# Shaping a nanobody against the cyanophage Pam3 plug protein

A lysine projects from a loop of the target, a cyanophage baseplate Pam3 plug gp18 domain-containing protein. Together with several valine-bearing strands, a short helix and both ends of the chain, it formed the site for a nanobody of 118 residues. All the structures and binding effects described here were predicted by computation, and none was measured.

Target sequence: MSDVIVVASDRAEHTIRKRLDGVPYRVHLQWNTRAEHWTLGLALDDGTVLFDGAALRVGHDMLRQYVGASFPPGAIVAVDTSGRKRDPGRYDLTNGRVQIVYLTAAEVAAAGGD

Starting nanobody: QVQLVQSGGGLVQAGGSLRLSCAASVRISPAYRLGWYRQAPGKQRELVADILNEIIIHYADSGKGRFTISRDNAKNTVYLQMNRLKPEDTAVYYCHAENVLRGSVEAWGQGTQVTVSS

Backbone model:
């Protein structure tokens, strides 16, 4: 089932363990002060980095360009709960304006979409 | 192109209830965020509630505890149950659908008037 990747504090960097389609991963979130945006990364539970530093953008599947058995088969999306479709600012992950959501492989297949 | 058709608005006395419905012309996949917005005269359109995949639900503070959003995927329909209505809830209510995988794919319903008399 889809799930929210919860950011519990106002820190500028987080590593969050999450099961994505049953497989454990580490989700890395970091605020880039120079670029004024959050970045997202993903690693296997053993710490093997799959990617890092990808700009977190509303309305995009963060996993779209990554193919392979090590990657989660679903999608990671950022959703602007205000409806304005703006990428998250420094405090928008903790205040809930932007939520990071994992859609399962089954949910992505039902959507027919990238 | 998703088209959304709304029903269920009207006039109600304060303290009453209304249920708004919004039916989609085509199947709405689990990747669609469905929501309700409202716009009172002279105000900006504001979110009331949204729902993604029946589980991820948000309510604006103005309706929290009084309003309930739900979706029936078999009927391609989203509902807003509004209880304990106040005159401040008077507005045109719009349903909205957005594909979260492709944020440019979205649709709005035609709007339905809700009027709450004191």
């Amino acid at each position: 089932m889809s799930d929210v990747i919860v950011v519990a504090s106002d820190r500028a960097e987080h590593t969050i363990r999450k099961r994505l389609d049953g497989v454990p991963y580490r989700v890395h979130l970091q605020w880039n002060t120079r670029a004024e945006h959050w970045t997202l990364g993903l690693a296997l539970d053993d710490g093997t980095v799959l990617f890092d530093g990808a700009a977190l953008r509303v309305g995009h599947d963060m996993l779209r360009q990554y193919v392979g058995a090590s990657f989660p088969p679903g999608a990671i999306v950022a959703v602007d709960t205000s409806g304005r479709k703006r990428d998250p600012g420094r405090y928008d992950l903790t205040n809930g304006r932007v939520q990071i959501v994992y859609l399962t492989a089954a949910e992505v297949a039902a959507a027919g979409g990238d | 192109q998703v088209q959304l058709v709304q029903s269920g608005g009207g006039l109600v006395q304060a303290g009453g209830s209304l249920r708004l419905s919004c039916a989609a012309s085509v199947r709405i996949s689990p990747a669609y965020r469905l929501g309700w917005y409202r716009q009172a005269p002279g105000k900006q359109r504001e979110l009331v509630a949204d729902i993604l995949n029946e589980i991820i639900i948000h309510y604006a503070d103005s309706g929290k505890g009084r309003f309930t959003i739900s979706r029936d995927n078999a009927k391609n329909t989203v509902y807003l149950q509004m209880n304990r209505l106040k005159p401040e809830d008077t507005a045109v209510y719009y349903c909205h659908a957005e594909n979260v995988l492709r944020g440019s794919v979205e649709a709005w319903g035609q709007g339905t008037q809700v009027t709450v008399s004191s």

Residues are numbered sequentially along each chain, without an antibody numbering scheme. Every swap was made in the binder, and each variant was built on the best design so far.

## The strand face and the chain ends

The first variant combined I55Y in CDR2 with V100F in CDR3. The binder's Ile55 had rested on target Met1, and its Val100 on target Val77 and Val79. The predicted effect was a severe impairment. No reliable bound arrangement emerged, so the new contacts could not be read. Either aromatic ring may have been too bulky, and the starting design was retained.

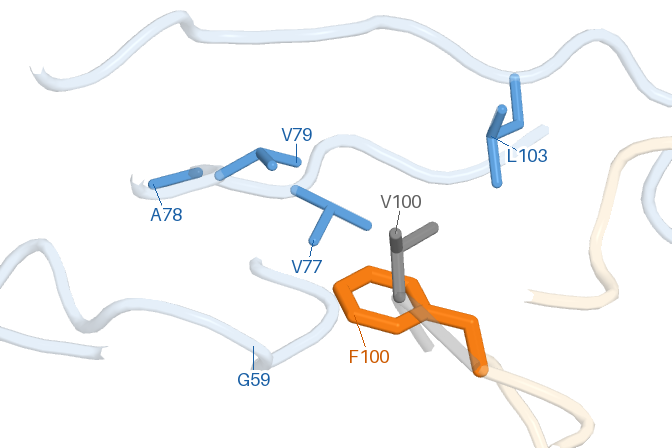
Close-up of V100F near target Val77, Val79 and Leu103, with the old side chain in gray, the new one in orange and target residues in blue. These views use one predicted model apiece and draw its polar contacts as dashes; the text follows the consensus of the predictions, so the two can differ.

Next, I55V alone shortened the side chain that lay against target Met1. This variant was predicted to perform better than the starting design and was carried forward. Val55 only grazed target Ser2, so no new contact explained the gain. A compact residue may simply have been easier to accommodate beside the target's N terminus.

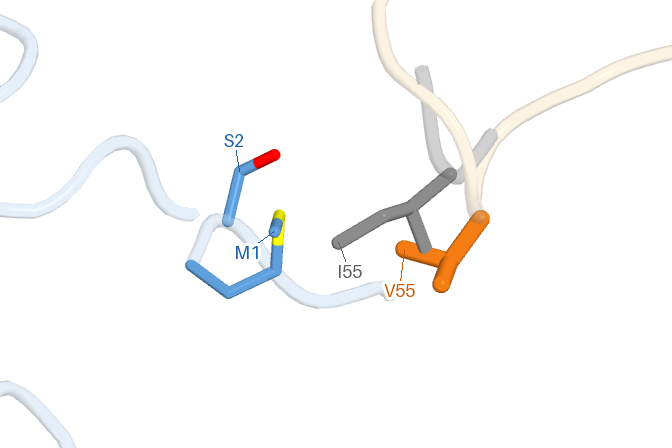
Close-up of I55V with target Met1 and Ser2.

S29Y and Y32G were then made together in CDR1. The binder's Ser29 had packed against target Ala111 and hydrogen-bonded to the C-terminal Asp114, which binder Tyr32 just brushed. The variant was expected to bind far more weakly than the best design so far, and it could not be placed on the target with confidence. A ring at position 29 could have crowded the helix, or glycine at 32 could have loosened the loop.

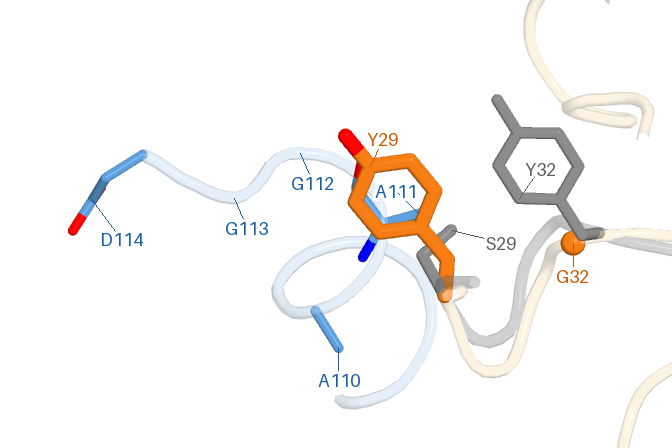
Close-up of S29Y and Y32G with target Ala110, Ala111 and Asp114.

In CDR2, V55L and I56M replaced a valine that skimmed target Ser2 and an isoleucine seated on target Asp3, Val4 and Val101. The pair was a probable impairment in the prediction. Leu55 still hardly reached Ser2, while Met56 spread over target Val4, Val79, Gln99 and Val101. In CDR1, Arg27 lost its hydrogen bond to the backbone of target Ala110, and Ser29 lost its bond to Asp114. The longer side chains may have shifted the binder at that loop's expense.

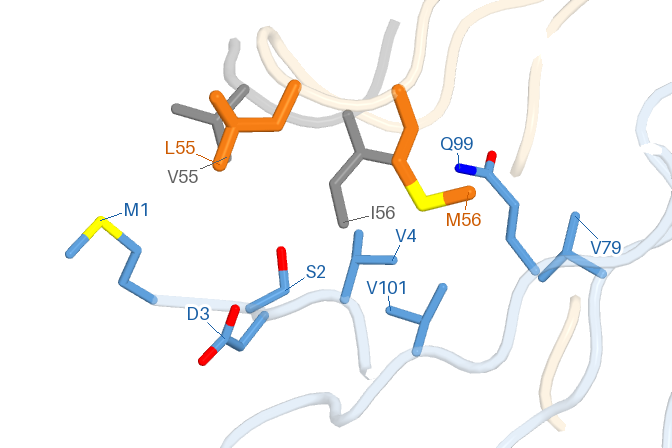
Close-up of V55L and I56M with target Ser2, Val4, Val79, Gln99 and Val101.

## The helix and the neighboring loops

Another variant joined S29N, at the contact with target Ala111 and Asp114, to N53L, which replaced a CDR2 asparagine hydrogen-bonded to target Ser2. It performed worse in the model than the best design so far. Asn29 bonded to the backbone of Ala111 instead of Asp114, and Leu53 packed against target Ser2, Leu103 and Glu107. The binder's Arg27 also let go of Ala110. The added packing perhaps failed to repay the lost polar contacts, though neither swap could be blamed alone.

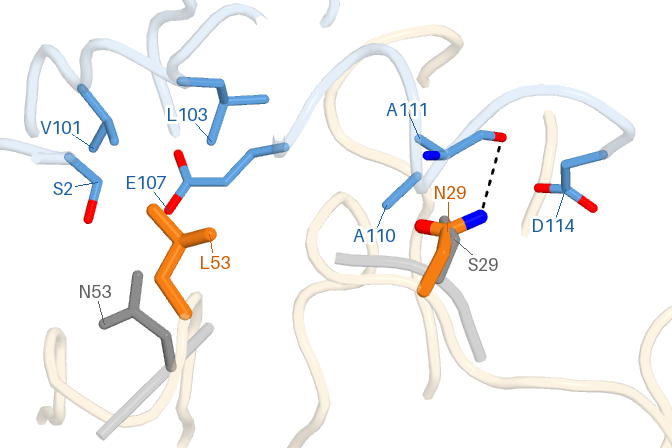
Close-up of S29N and N53L with target Ser2, Leu103, Glu107, Ala111 and Asp114.

Y32S removed the CDR1 ring that had only a glancing contact with target Asp114. Predicted binding weakened. Ser32 made no lasting contact, and although binder Leu47 gained one with target Thr81, hydrogen bonds disappeared between binder Ser29 and target Asp114, binder His58 and target Gln99, and binder Gly103 and target Gly59. Such scattered losses suggested that the tyrosine supported the binder's own shape.

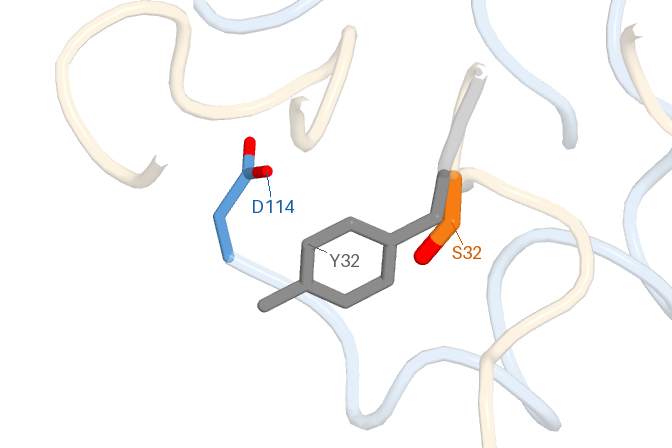
Close-up of Y32S with target Asp114.

G103N added a side chain to a CDR3 glycine whose backbone hydrogen-bonded to target Lys85 and to the backbone of target Gly59. The computed result was an impairment. Asn103 merely leaned on Gly59, with both bonds gone. The binder gained some packing on the target helix, but its Val100 left target Val77, and its bonds to Asp114 and Gln99 were lost. Glycine probably allowed a close backbone approach that a side chain obstructed.

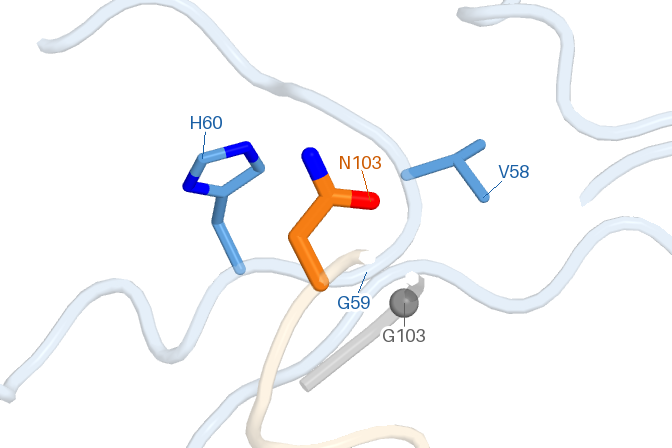
Close-up of G103N with target Val58, Gly59 and His60.

S29T added a methyl group to the binder serine beside target Ala111 and Asp114. This variant was predicted to perform worse than the best design so far. Thr29 packed on target Ala110 and Ala111 but made no bond to Asp114, and binder Arg27 lost its bond to Ala110. With the other swap no longer confounding the result, as one had in each earlier test of this position, even a little extra bulk appeared to be unwelcome.

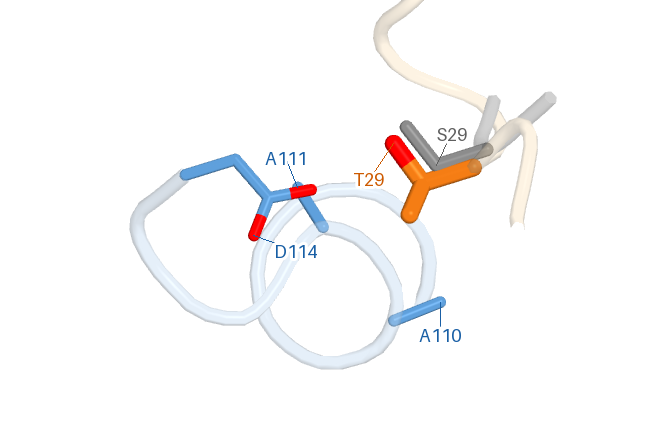
Close-up of S29T with target Ala110, Ala111 and Asp114.

## Around target Val79, Thr81 and Lys85

R33F in CDR1 was paired with H58N in CDR2. The binder's Arg33 had lain against target Val79, while His58 touched target Thr81 and hydrogen-bonded to Gln99. Predicted binding became much stronger, and both swaps were kept. Phe33 covered Val79 and Thr81, and Asn58 bonded to the backbone of Thr81. Binder Leu47 reached target Ser82, Val55 reached Val4, and Ile56 moved from Val4 to Val79.

A nonpolar ring plausibly suited the valine surface better than a charged arginine, but its share of the gain could not be separated from that of Asn58. The bond from binder Ser29 to target Asp114 was lost, so that bond was evidently dispensable here.

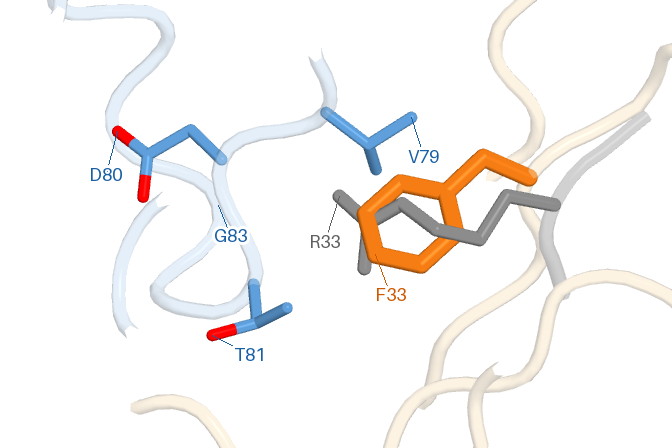
Close-up of R33F with target Val79, Asp80, Thr81 and Gly83.

F33Y then added a hydroxyl to the binder ring covering target Val79 and Thr81. It was predicted to be a severe impairment, and no dependable complex emerged. The hydroxyl may have lacked room or a hydrogen-bonding partner, although there were no contacts from which to judge.

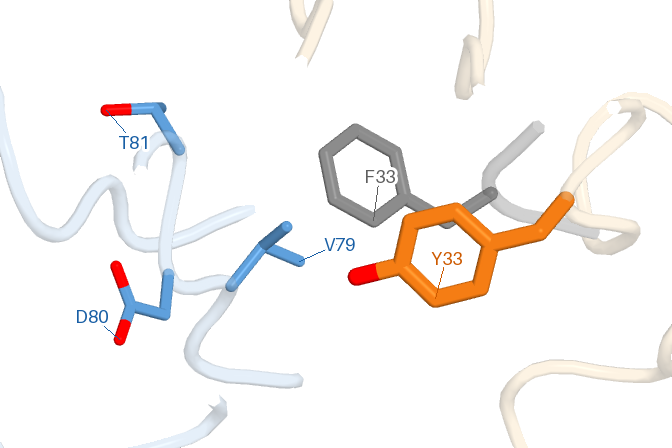
Close-up of F33Y with target Val79, Asp80 and Thr81.

The next variant carried N53K and L101V. The binder's Asn53 had bonded to target Ser2, and its CDR3 Leu101 had packed against target Asp61 and Leu103. Modelled performance fell below that of the best design so far. Lys53 formed salt bridges with target Asp3 and Glu107, but Val101 of the binder only brushed its surroundings, and binder Phe33 slipped off target Thr81. Exposed salt bridges often contribute little, and these may not have offset the looser packing.

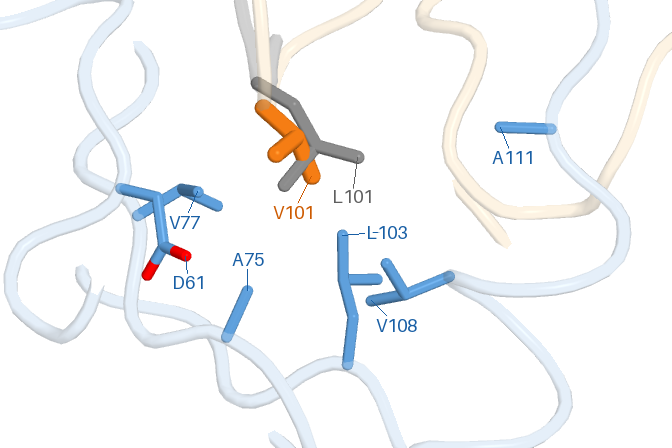
Close-up of L101V with target Asp61, Ala75, Val77, Leu103 and Val108.

N58K and E106D altered the binder asparagine bonded to the backbone of target Thr81 and the CDR3 glutamate that formed a salt bridge with target Lys85. The variant was expected to bind far more weakly. Lys58 touched Thr81 without a hydrogen bond, Asp106 held no steady contact, and binder Leu101 parted from target Asp61. Aspartate kept the charge but was probably too short to reach the lysine. Either swap could have driven the decline.

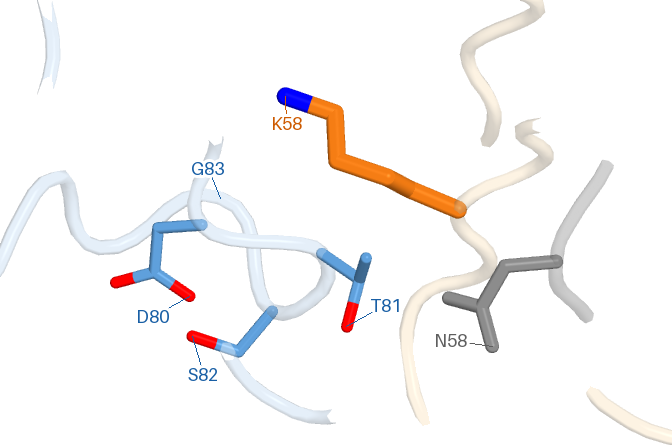
Close-up of N58K with target Asp80, Thr81, Ser82 and Gly83.

E98I replaced another CDR3 glutamate, one that packed against target Lys85 without forming a salt bridge. The prediction showed a probable improvement, and the swap was carried forward. Ile98 kept the contact, perhaps because a hydrocarbon side chain suited the lysine's nonpolar stem. The framework Tyr37 gained a bond to the backbone of target Thr81 and packing on Ser82, and binder Arg27 formed a salt bridge with target Asp114. Some packing by binder Leu47, Leu52 and Val55 was given up.

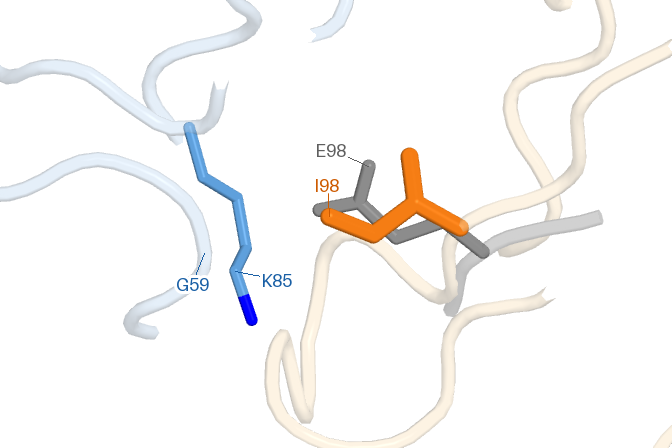
Close-up of E98I with target Gly59 and Lys85.

On this new background, F33Y was tried again at the contact with target Val79 and Thr81. It was predicted to perform far worse than the best design so far. Tyr33 still packed on both residues and binder Arg102 reached target Asp114, but binder Tyr37 lost a hydrogen bond to the backbone of target Gly83. Those changes hardly explained so large a drop, though both tests were consistent with a poorly accommodated hydroxyl.

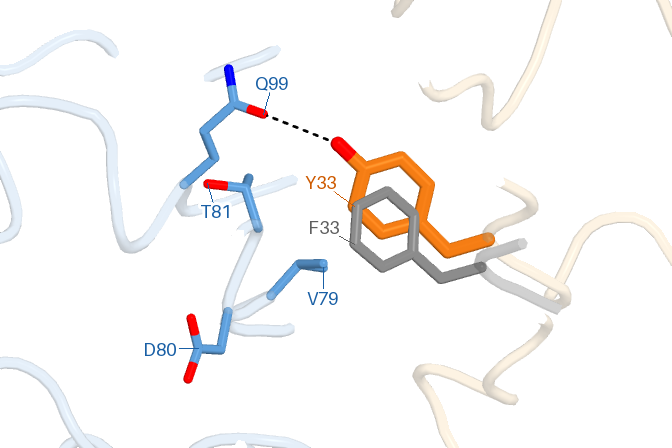
Close-up of F33Y with target Val79, Asp80, Thr81 and Gln99.

## The CDR3 and CDR1 edges

G103P placed proline at the binder glycine whose backbone bonded to target Gly59 and Lys85. Computed binding weakened greatly. Pro103 rested on Gly59 without either bond, and binder Tyr37 lost its grip on target Thr81, Ser82 and Gly83. Proline has no backbone NH and restricts the chain's angles. Like asparagine, it probably prevented the close fit that glycine allowed.

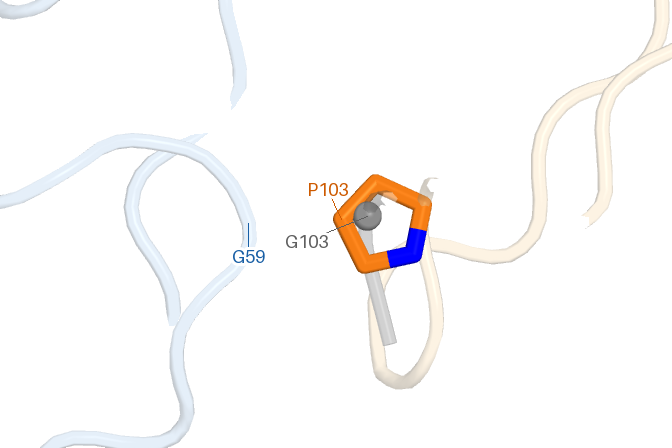
Close-up of G103P with target Gly59.

R27Y was combined with L101I. The binder's Arg27 had bonded to the backbone of target Ala110 and paired with Asp114, while Leu101 lay on target Asp61 and Leu103. The predicted impairment was large. Tyr27 scarcely met Ala110, and Ile101 exchanged Asp61 for target Ala75 while keeping Leu103. Despite a few new contacts around CDR2, binder Pro30 left target Ala110 and Tyr37 left Thr81 and Ser82. The lost charge pair and the altered branching at position 101 were both plausible causes.

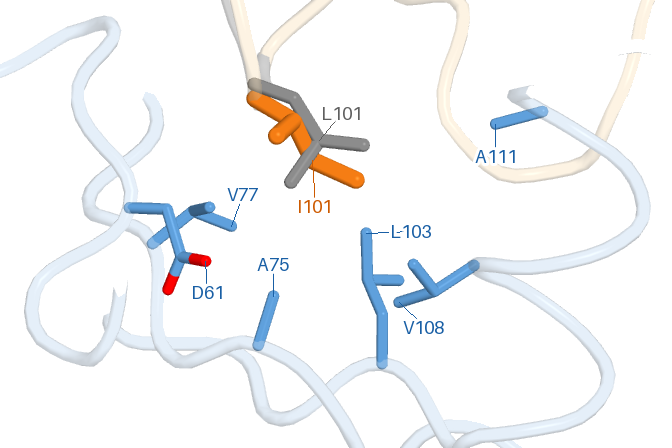
Close-up of L101I with target Asp61, Ala75, Val77 and Leu103.

S29E and Y32F changed the binder serine, which touched target Ala111 and was again bonded to Asp114, and the tyrosine that brushed Asp114. This variant was predicted to perform far worse than the best design so far. Glu29 kept only the Ala111 contact, and Phe32 had no persistent partner. A larger, negative side chain near the target's acidic C terminus was a likely liability, but the missing tyrosine hydroxyl may also have mattered.

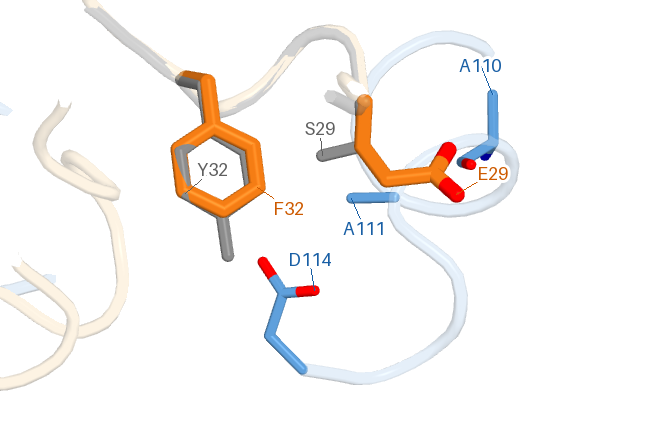
Close-up of S29E and Y32F with target Ala110, Ala111 and Asp114.

## What the target asks of a binder

The best design overall carried R33F, I55V, H58N and E98I. It was predicted to bind far better than the starting nanobody, with a confidently modelled interface.

Final nanobody: QVQLVQSGGGLVQAGGSLRLSCAASVRISPAYFLGWYRQAPGKQRELVADILNEVIINYADSGKGRFTISRDNAKNTVYLQMNRLKPEDTAVYYCHAINVLRGSVEAWGQGTQVTVSS

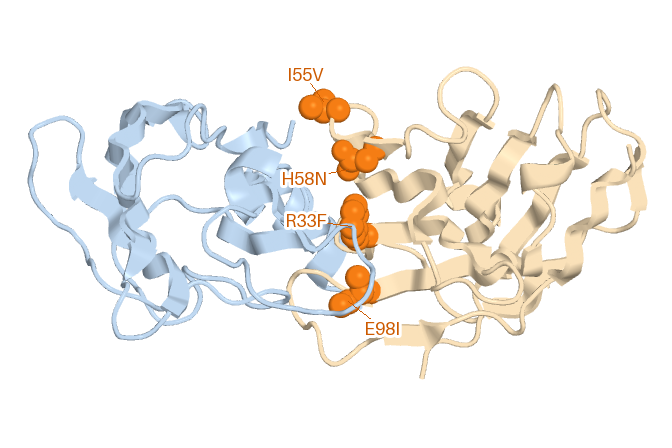
The whole final complex, with the target in pale blue, the binder in pale orange and the side chains that differ from the start as orange spheres.

On the target's strands, the predictions favored closely fitted nonpolar side chains from the binder: Phe33 over Val79 and Thr81, Val100 over Val77 and Val79, Ile56 over Val4 and Val101, and Leu101 against Leu103. A small valine suited binder position 55. Binder Asn58 and Tyr37 supplied hydrogen bonds to target Gln99 and the loop around Thr81.

At target Lys85, the favored arrangement was nonpolar packing from binder Ile98, a salt bridge from Glu106, and a backbone bond from Gly103, which also paired with target Gly59. At the helix and C terminus, it was binder Arg27 for target Asp114 and a small Ser29, with Tyr32 retained nearby.

The predictions argued most directly against tyrosine at binder position 33, asparagine or proline at 103, threonine at 29 and serine at 32. Variants with other larger residues at 29, 55 or 100, a shorter acid at 106, or replacements at 27, 53, 56 or 101 also fared poorly, but those swaps were tested only in pairs. Overall, the predictions favored a snug fit that preserved backbone hydrogen bonds over the addition of bulk or charge.